Nanobody design against a Roseobacter DUF1491 family protein

The starting design was a 113-residue nanobody set against a strand and neighboring loops of a DUF1491 family protein from an uncultured Roseobacter species. All structures and outcomes described here were computed, not measured.

Target sequence: MARLTARFWIDAYLARLRTQDIPAFIVTHGDDTAGSVLVKVNQLDGQATVYQRSYNLLDDKQSWAILEQGDEVQVDASIARQRGFDPDIWVVEVEDRQGRHLLDQPGMA

Starting nanobody: DVQLQASGGGSVQAGGSLRLSCVASQNIANAEALGWYRQVPGSQRERVALIVSGYIDYAGSVEGRFTISRDNAKNSIYLQMNNLKPEDSAVYYCRAVWDGSYWGQGTQVTVSS

Predicted structure:
Amino acid sequence: MARLTARFWIDAYLARLRTQDIPAFIVTHGDDTAGSVLVKVNQLDGQATVYQRSYNLLDDKQSWAILEQGDEVQVDASIARQRGFDPDIWVVEVEDRQGRHLLDQPGMA
Amino acid sequence: DVQLQASGGGSVQAGGSLRLSCVASQNIANAEALGWYRQVPGSQRERVALIVSGYIDYAGSVEGRFTISRDNAKNSIYLQMNNLKPEDSAVYYCRAVWDGSYWGQGTQVTVSS
């Protein structure tokens, strides 16, 4: 199966979150076709985690890995650094008190 | 320098109404999300109402009683709160999301029985 464009993947991800009543929105628009995606999970208690895709050459698989976790200010600073290195990057924010993000479900990488 | 100025809080008896306002220093027409959140000291922040492209989300505890709205011409976000209950007492914060997330300073709502 061909890899989805960044924009199409994000739209599908937002729709899936909506089916679980998990609010999410785009904070930063990146390149529609090939932009990398960061997913910030905001637990609404001052804590957050940001995920990025990670490729494992040994087993030829992609997965979502933690880029930064901790205070939301610290996580936002990490996101800002990534945006400084890559202006085409997308940032999606997910709001859930339990930290649900659905990124670990099959087919989400 | 983006600023959000929240107002409209106050004291009211149970069953009463209040209208919260939040004025942005920047055009809100293109915002990705606009919302109201509330917090009681010592508790976690609760999402009360959120406008996202394509839908509006309300906390179950306020659905049917509160209405979020926007006026793009005035760069303003509103929360109409009807049939207020003592458990609605909190500091209410507005939020707007563009390239980044911005919060208002908060406005206190106190509901007495």

Numbering runs sequentially along each chain, without an antibody scheme. The nanobody's Ala33, Leu50, Val52, Arg95 and Val97 gathered around the target's Phe25, with Leu50 also reaching Pro23 and Val97 reaching Val27. Its Arg47 formed a salt bridge with target Glu95, Arg95 with Glu93 and Glu95, and Asp99 with Arg83. Each round was compared with the baseline, the best design up to that point.

Round 1. Changing aspartate 57 to arginine in CDR2 and glycine 100 to asparagine in CDR3 ranked far worse. Asp57 had rested against target Pro23, and Gly100 had grazed Val27. The variant could not be placed reliably on the target, and neither change could be blamed individually.

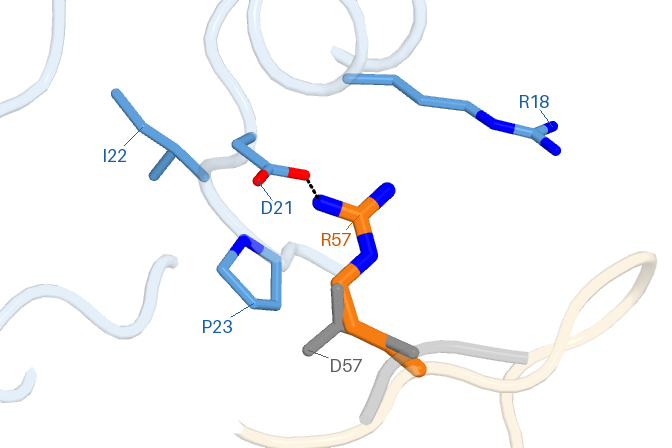
Aspartate 57 to arginine near target Arg18, Asp21, Ile22 and Pro23, with the old side chain gray, the new one orange and target residues blue. The close-ups each come from a single predicted structure, whose polar contacts are dashed; the description keeps to bonds found in a majority of the models.

Round 2. Arginine 95 to phenylalanine, in CDR3, was computed to be unfavorable. Arg95 had lain against target Phe25 and paired with Glu93 and Glu95, despite the like charge of Lys40 nearby. The replacement met Val73 in a different pose. An uncharged ring cannot form salt bridges, which had probably helped orient the nanobody.

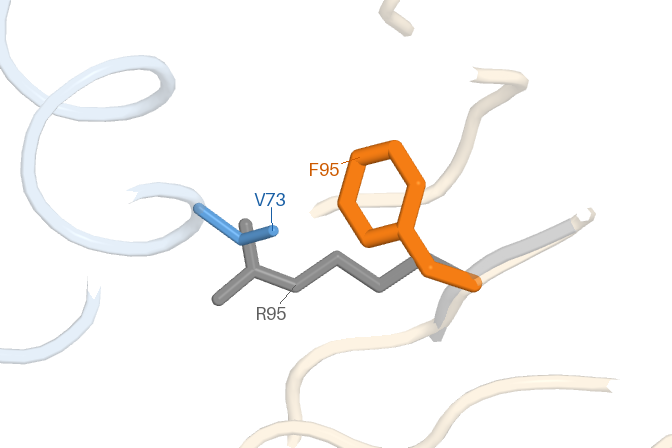
Arginine 95 to phenylalanine beside target Val73, with the old binder overlaid on the new pose.

Round 3. Glycine 100 to aspartate was predicted to be harmless but no improvement, and was not kept. Where glycine had only brushed target Val27, Asp100 made a backbone-to-backbone hydrogen bond with it and a salt bridge with Arg83. Why the added contacts brought no gain was unclear.

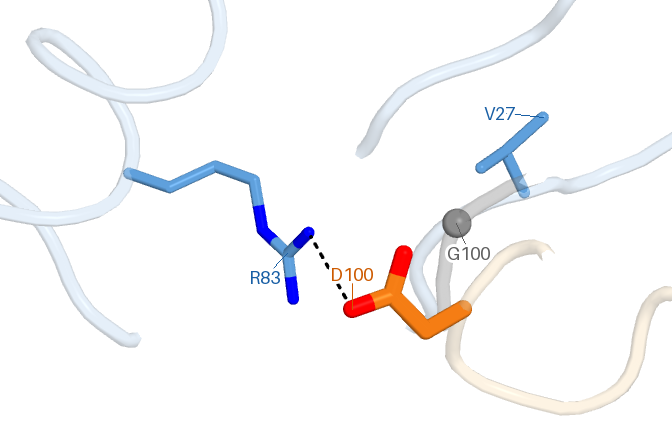
Glycine 100 to aspartate with target Val27 and Arg83.

Round 4. With aspartate 57 changed to leucine, predicted binding was about the same, and the baseline stood. Leu57 touched target Pro23 as aspartate had, while the nanobody's Val52 lost contact with Phe25. A hydrophobic side chain alone seemed to offer little here.

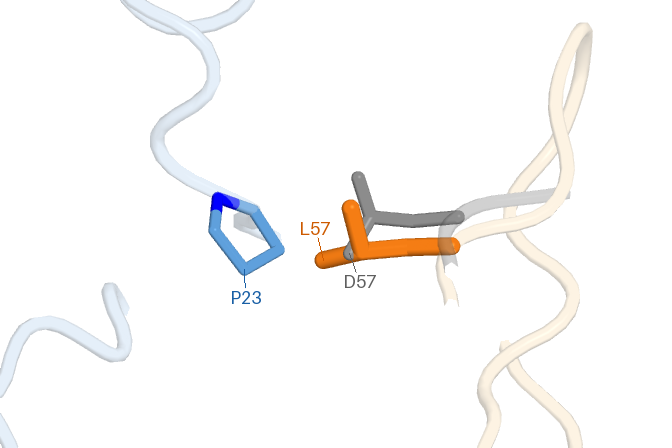
Aspartate 57 to leucine next to target Pro23.

Round 5. The predicted effect of glycine 100 to methionine was negative. Like glycine, Met100 scarcely met target Val27. The long hydrophobic side chain found no new partner and may simply have burdened the loop.

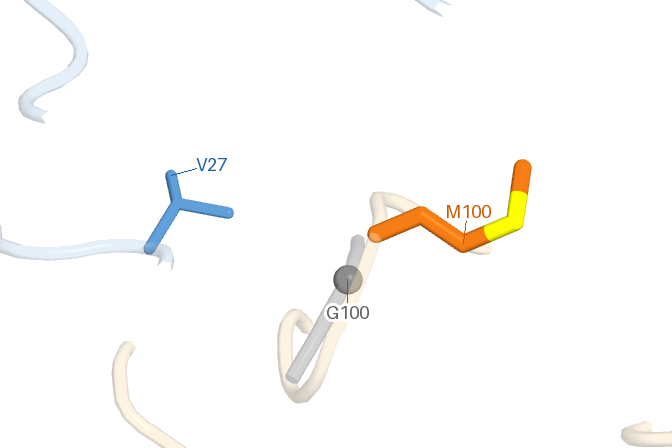
Glycine 100 to methionine near target Val27.

Round 6. Glutamate 32 to asparagine in CDR1, together with tyrosine 55 to arginine in CDR2, ranked better and became the baseline. Glu32 had leaned on target Ile26, whereas Asn32 hydrogen-bonded to its backbone. Arg55 kept tyrosine's contact with target Arg18, adding a hydrogen bond to that residue's backbone and a salt bridge with Asp21. Either change, or both, could have supplied the gain.

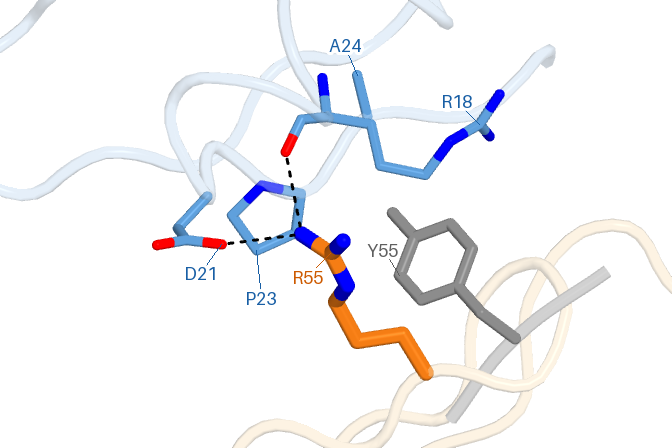
Tyrosine 55 to arginine among target Arg18, Asp21, Pro23 and Ala24.

Round 7. Aspartate 99 to threonine, in CDR3, weakened predicted binding. In the new baseline, Asp99 lay against target His29 and hydrogen-bonded to its backbone. Thr99 touched Arg83 instead, and the pose shifted: the nanobody's Asn32 moved its hydrogen bond from Ile26 to Val27, and Arg55 lost Asp21. The carboxylate may have helped keep the nanobody aligned along the strand.

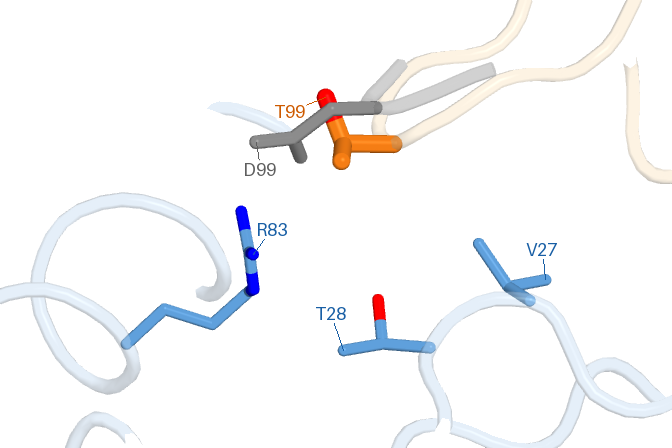
Aspartate 99 to threonine with target Val27, Thr28 and Arg83, the old binder overlaid on the new pose.

Round 8. Alanine 33 to glycine in CDR1, combined with leucine 50 to proline in CDR2, was predicted to be very harmful. Both original residues had touched target Phe25, and Leu50 also Pro23. No dependable pose emerged. Both changes removed hydrophobic surface and could have disturbed the backbone, but their effects could not be separated.

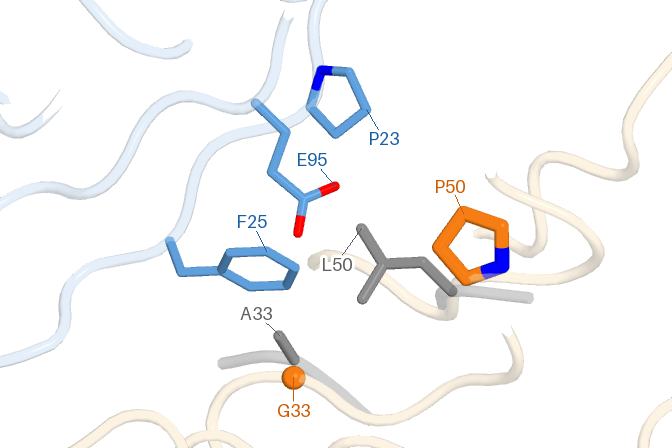
Leucine 50 to proline and alanine 33 to glycine near target Pro23, Phe25 and Glu95.

Round 9. Leucine 50 to alanine ranked far worse. Ala50 made no lasting contact with the target, where leucine had spanned Pro23 and Phe25. The nanobody shifted, breaking its Asn32 bond to Ile26 and its Arg55 bridge to Asp21. A methyl group was apparently too small to fill this central space.

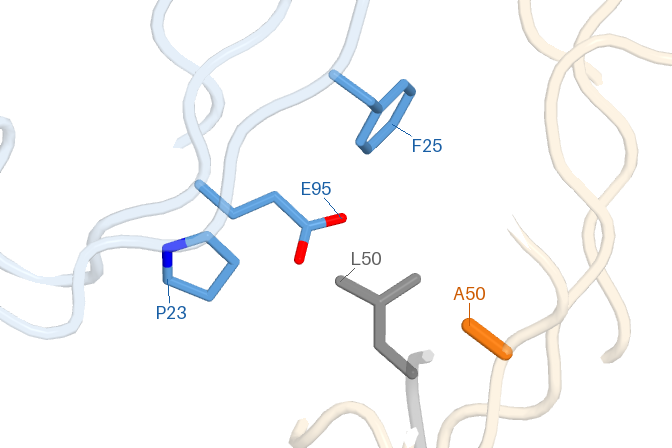
Leucine 50 to alanine with target Pro23, Phe25 and Glu95.

Round 10. Serine 101 to aspartate, in CDR3, was computed to be favorable and was carried forward. Serine had only skimmed target Val27, while Asp101 settled against it, and the nanobody's Arg47 gained packing with Glu95. The closer fit may have outweighed the cost of placing a negative charge near target Glu93.

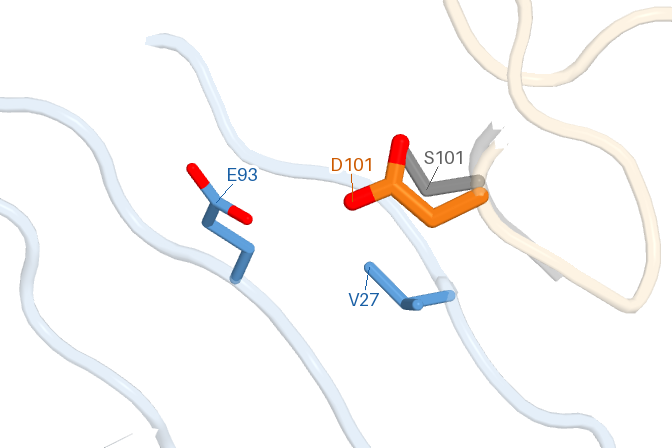
Serine 101 to aspartate with target Val27 and Glu93.

Round 11. Predicted binding was much weaker after changing valine 52 to leucine in CDR2. Leu52 kept valine's contact with target Phe25 and also reached Pro23. However, the nanobody's Leu50 lost Pro23, and Arg55 lost its hydrogen bond to the Arg18 backbone. The longer side chain probably crowded its neighbors.

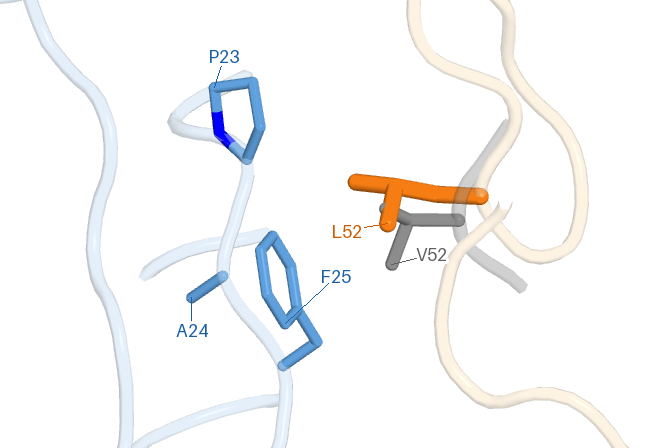
Valine 52 to leucine beside target Pro23, Ala24 and Phe25.

Round 12. Aspartate 99 to threonine, now on the baseline carrying Asp101, had a strongly negative predicted effect. Asp99 had again engaged target His29, but this time the variant had no trustworthy placement. The aspartate at 101 evidently could not stand in for it.

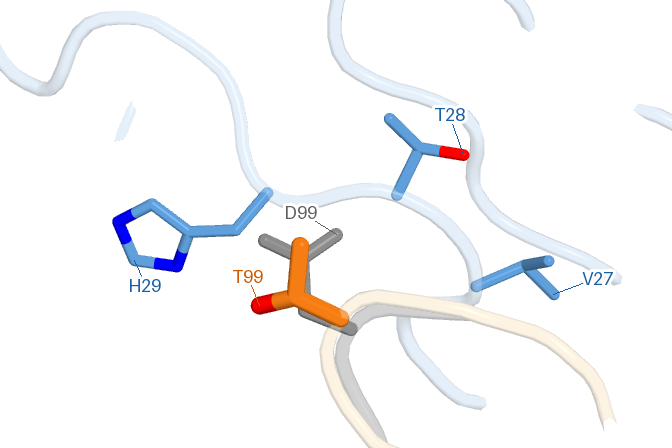
Aspartate 99 to threonine near target Val27, Thr28 and His29.

Round 13. Asparagine 32 to histidine, paired with serine 53 to arginine in CDR2, was computed to be highly unfavorable. Asn32 had bonded to the target's Ile26 backbone, and Ser53 had lightly touched Arg18. The variant's pose was uncertain. Histidine may have spoiled that bond, or Arg53 may have been repelled by Arg18, but neither change was tested alone.

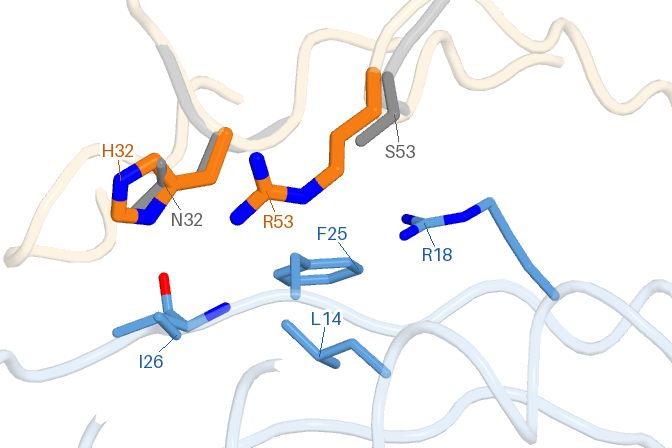
Asparagine 32 to histidine and serine 53 to arginine near target Leu14, Arg18, Phe25 and Ile26, with the variant overlaid on the earlier pose.

Round 14. Aspartate 57 to tyrosine was predicted to be helpful and joined the baseline. Aspartate had touched only target Pro23, whereas Tyr57 covered Asp21 too. Aromatic rings stack well against proline, and this broad ring plausibly fitted the loop in a way that leucine had not.

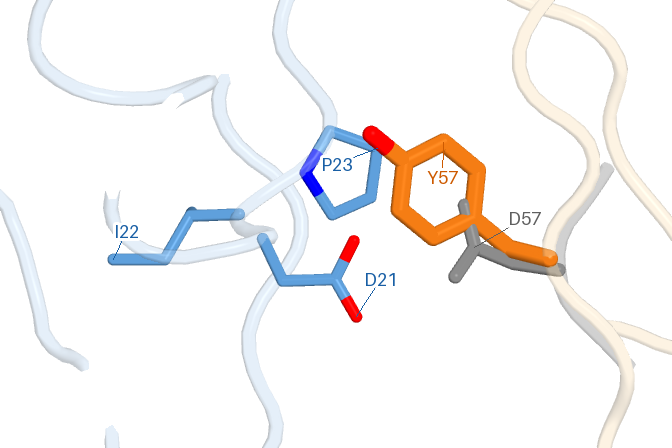
Aspartate 57 to tyrosine with target Asp21, Ile22 and Pro23.

Round 15. Arginine 55 to aspartate ranked about level with the baseline and was not adopted. Arg55 had bridged to target Asp21 and bonded to the Arg18 backbone, while sitting close to Arg18's positive charge. Asp55 traded these contacts for a salt bridge with Arg18. With both charges on offer, this patch seemed to accept either as a partner.

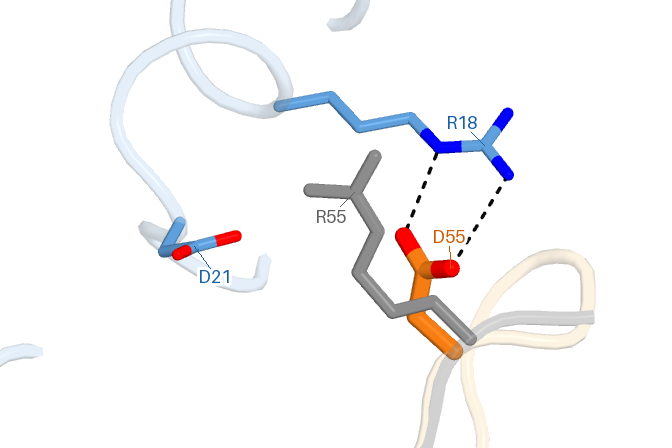
Arginine 55 to aspartate with target Arg18 and Asp21.

Round 16. Leucine 50 to isoleucine left predicted binding essentially unchanged, so leucine stayed. Ile50 gave up target Pro23 but kept Phe25. Set beside the alanine result, this suggested that hydrophobic bulk against Phe25 mattered more than exact shape.

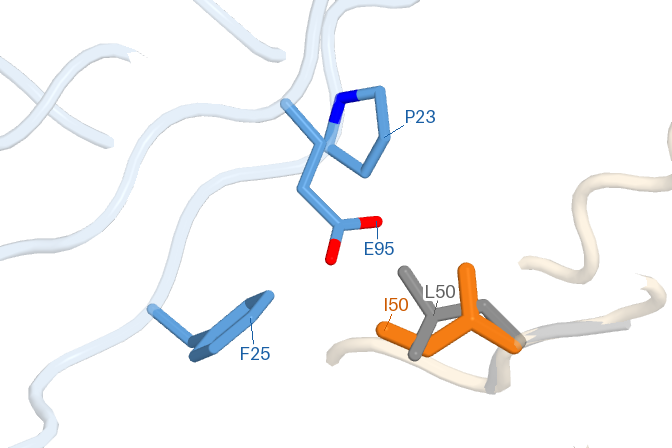
Leucine 50 to isoleucine with target Pro23, Phe25 and Glu95.

Round 17. Leucine 50 to isoleucine plus glycine 54 to aspartate, both in CDR2, had a neutral predicted effect, and neither was kept. Ile50 again held Phe25 without Pro23. Asp54 formed a salt bridge with target Arg18, where glycine had made no consistent contact. The nanobody's Ser53 lost a backbone hydrogen bond to Arg18 that was present in this baseline, possibly offsetting the new bridge.

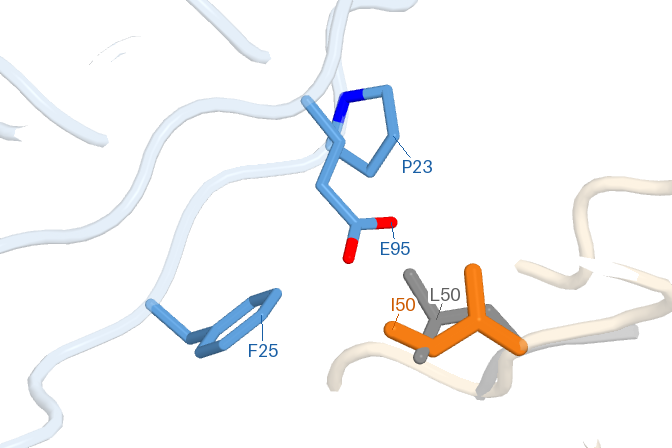
Leucine 50 to isoleucine near target Pro23, Phe25 and Glu95.

Round 18. Tyrosine 57 to glutamine ranked worse. Gln57 still touched target Pro23 but replaced tyrosine's packing against Asp21 with a hydrogen bond to its backbone. The nanobody's Ser53 also lost its bond to Arg18. The ring's broad surface appeared to be worth more than the new polar contact.

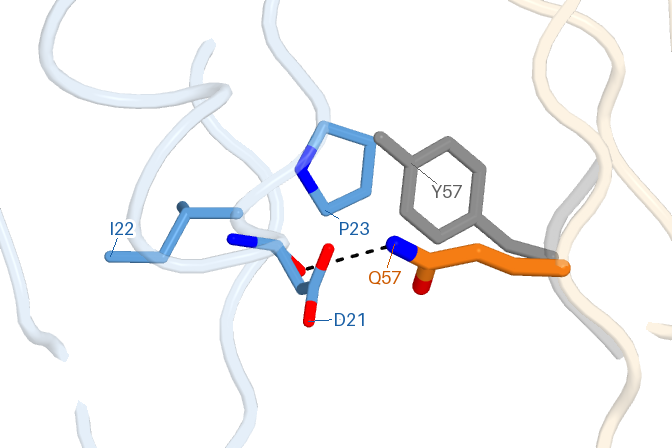
Tyrosine 57 to glutamine beside target Asp21, Ile22 and Pro23.

Round 19. Glycine 100 to leucine was predicted to be harmful. In this baseline, Gly100 shared a backbone-to-backbone hydrogen bond with target Val27, whereas Leu100 merely brushed Val27 and Arg83. Neighboring Asp99 rearranged its bonding to His29, and a new hydrogen bond from Tyr57 to target Asp21 did not compensate. As with methionine, hydrophobic bulk seemed ill-suited here.

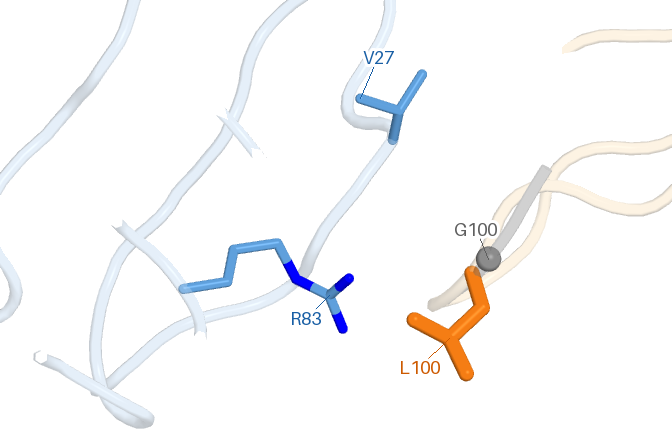
Glycine 100 to leucine with target Val27 and Arg83.

The best design overall came from round 14 and carried Asn32, Arg55, Tyr57 and Asp101. It ranked far better than the start, and its interface was predicted with confidence.

Final nanobody: DVQLQASGGGSVQAGGSLRLSCVASQNIANANALGWYRQVPGSQRERVALIVSGRIYYAGSVEGRFTISRDNAKNSIYLQMNNLKPEDSAVYYCRAVWDGDYWGQGTQVTVSS

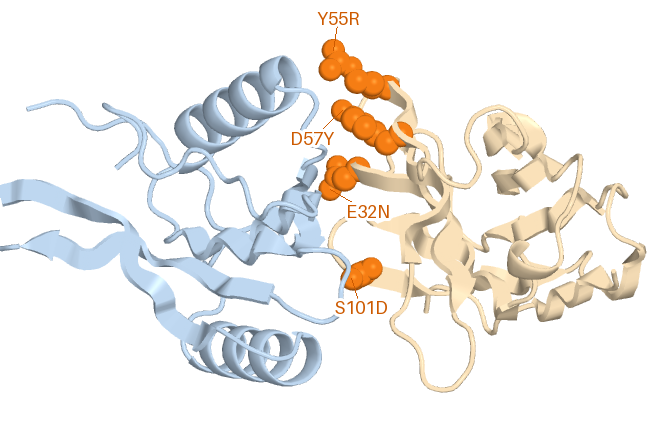
The whole final complex, with the target pale blue, the nanobody pale orange and side chains differing from the start as orange spheres.

The predictions favored a snug hydrophobic cluster around target Phe25: leucine or isoleucine at nanobody position 50 and valine at 52, alongside Ala33 and Val97. Next to it, they favored Arg95 facing the target's Glu93 and Glu95, with framework Arg47 and Tyr37 also engaging Glu95, though those two were never varied.

Along the target's Ile26 to His29 stretch, the favored design bonded to the backbone through Asn32, Asp99 and Gly100, with Asp101 against Val27. Near target Arg18, Asp21 and Pro23, the predictions preferred tyrosine at position 57 and accepted either arginine or aspartate at 55. They argued against shrinking 50 to alanine, enlarging 52 to leucine, trading Arg95 for phenylalanine or Asp99 for threonine, and putting large hydrophobic residues at 100. Extra salt bridges from positions 54 and 100 brought no predicted gain.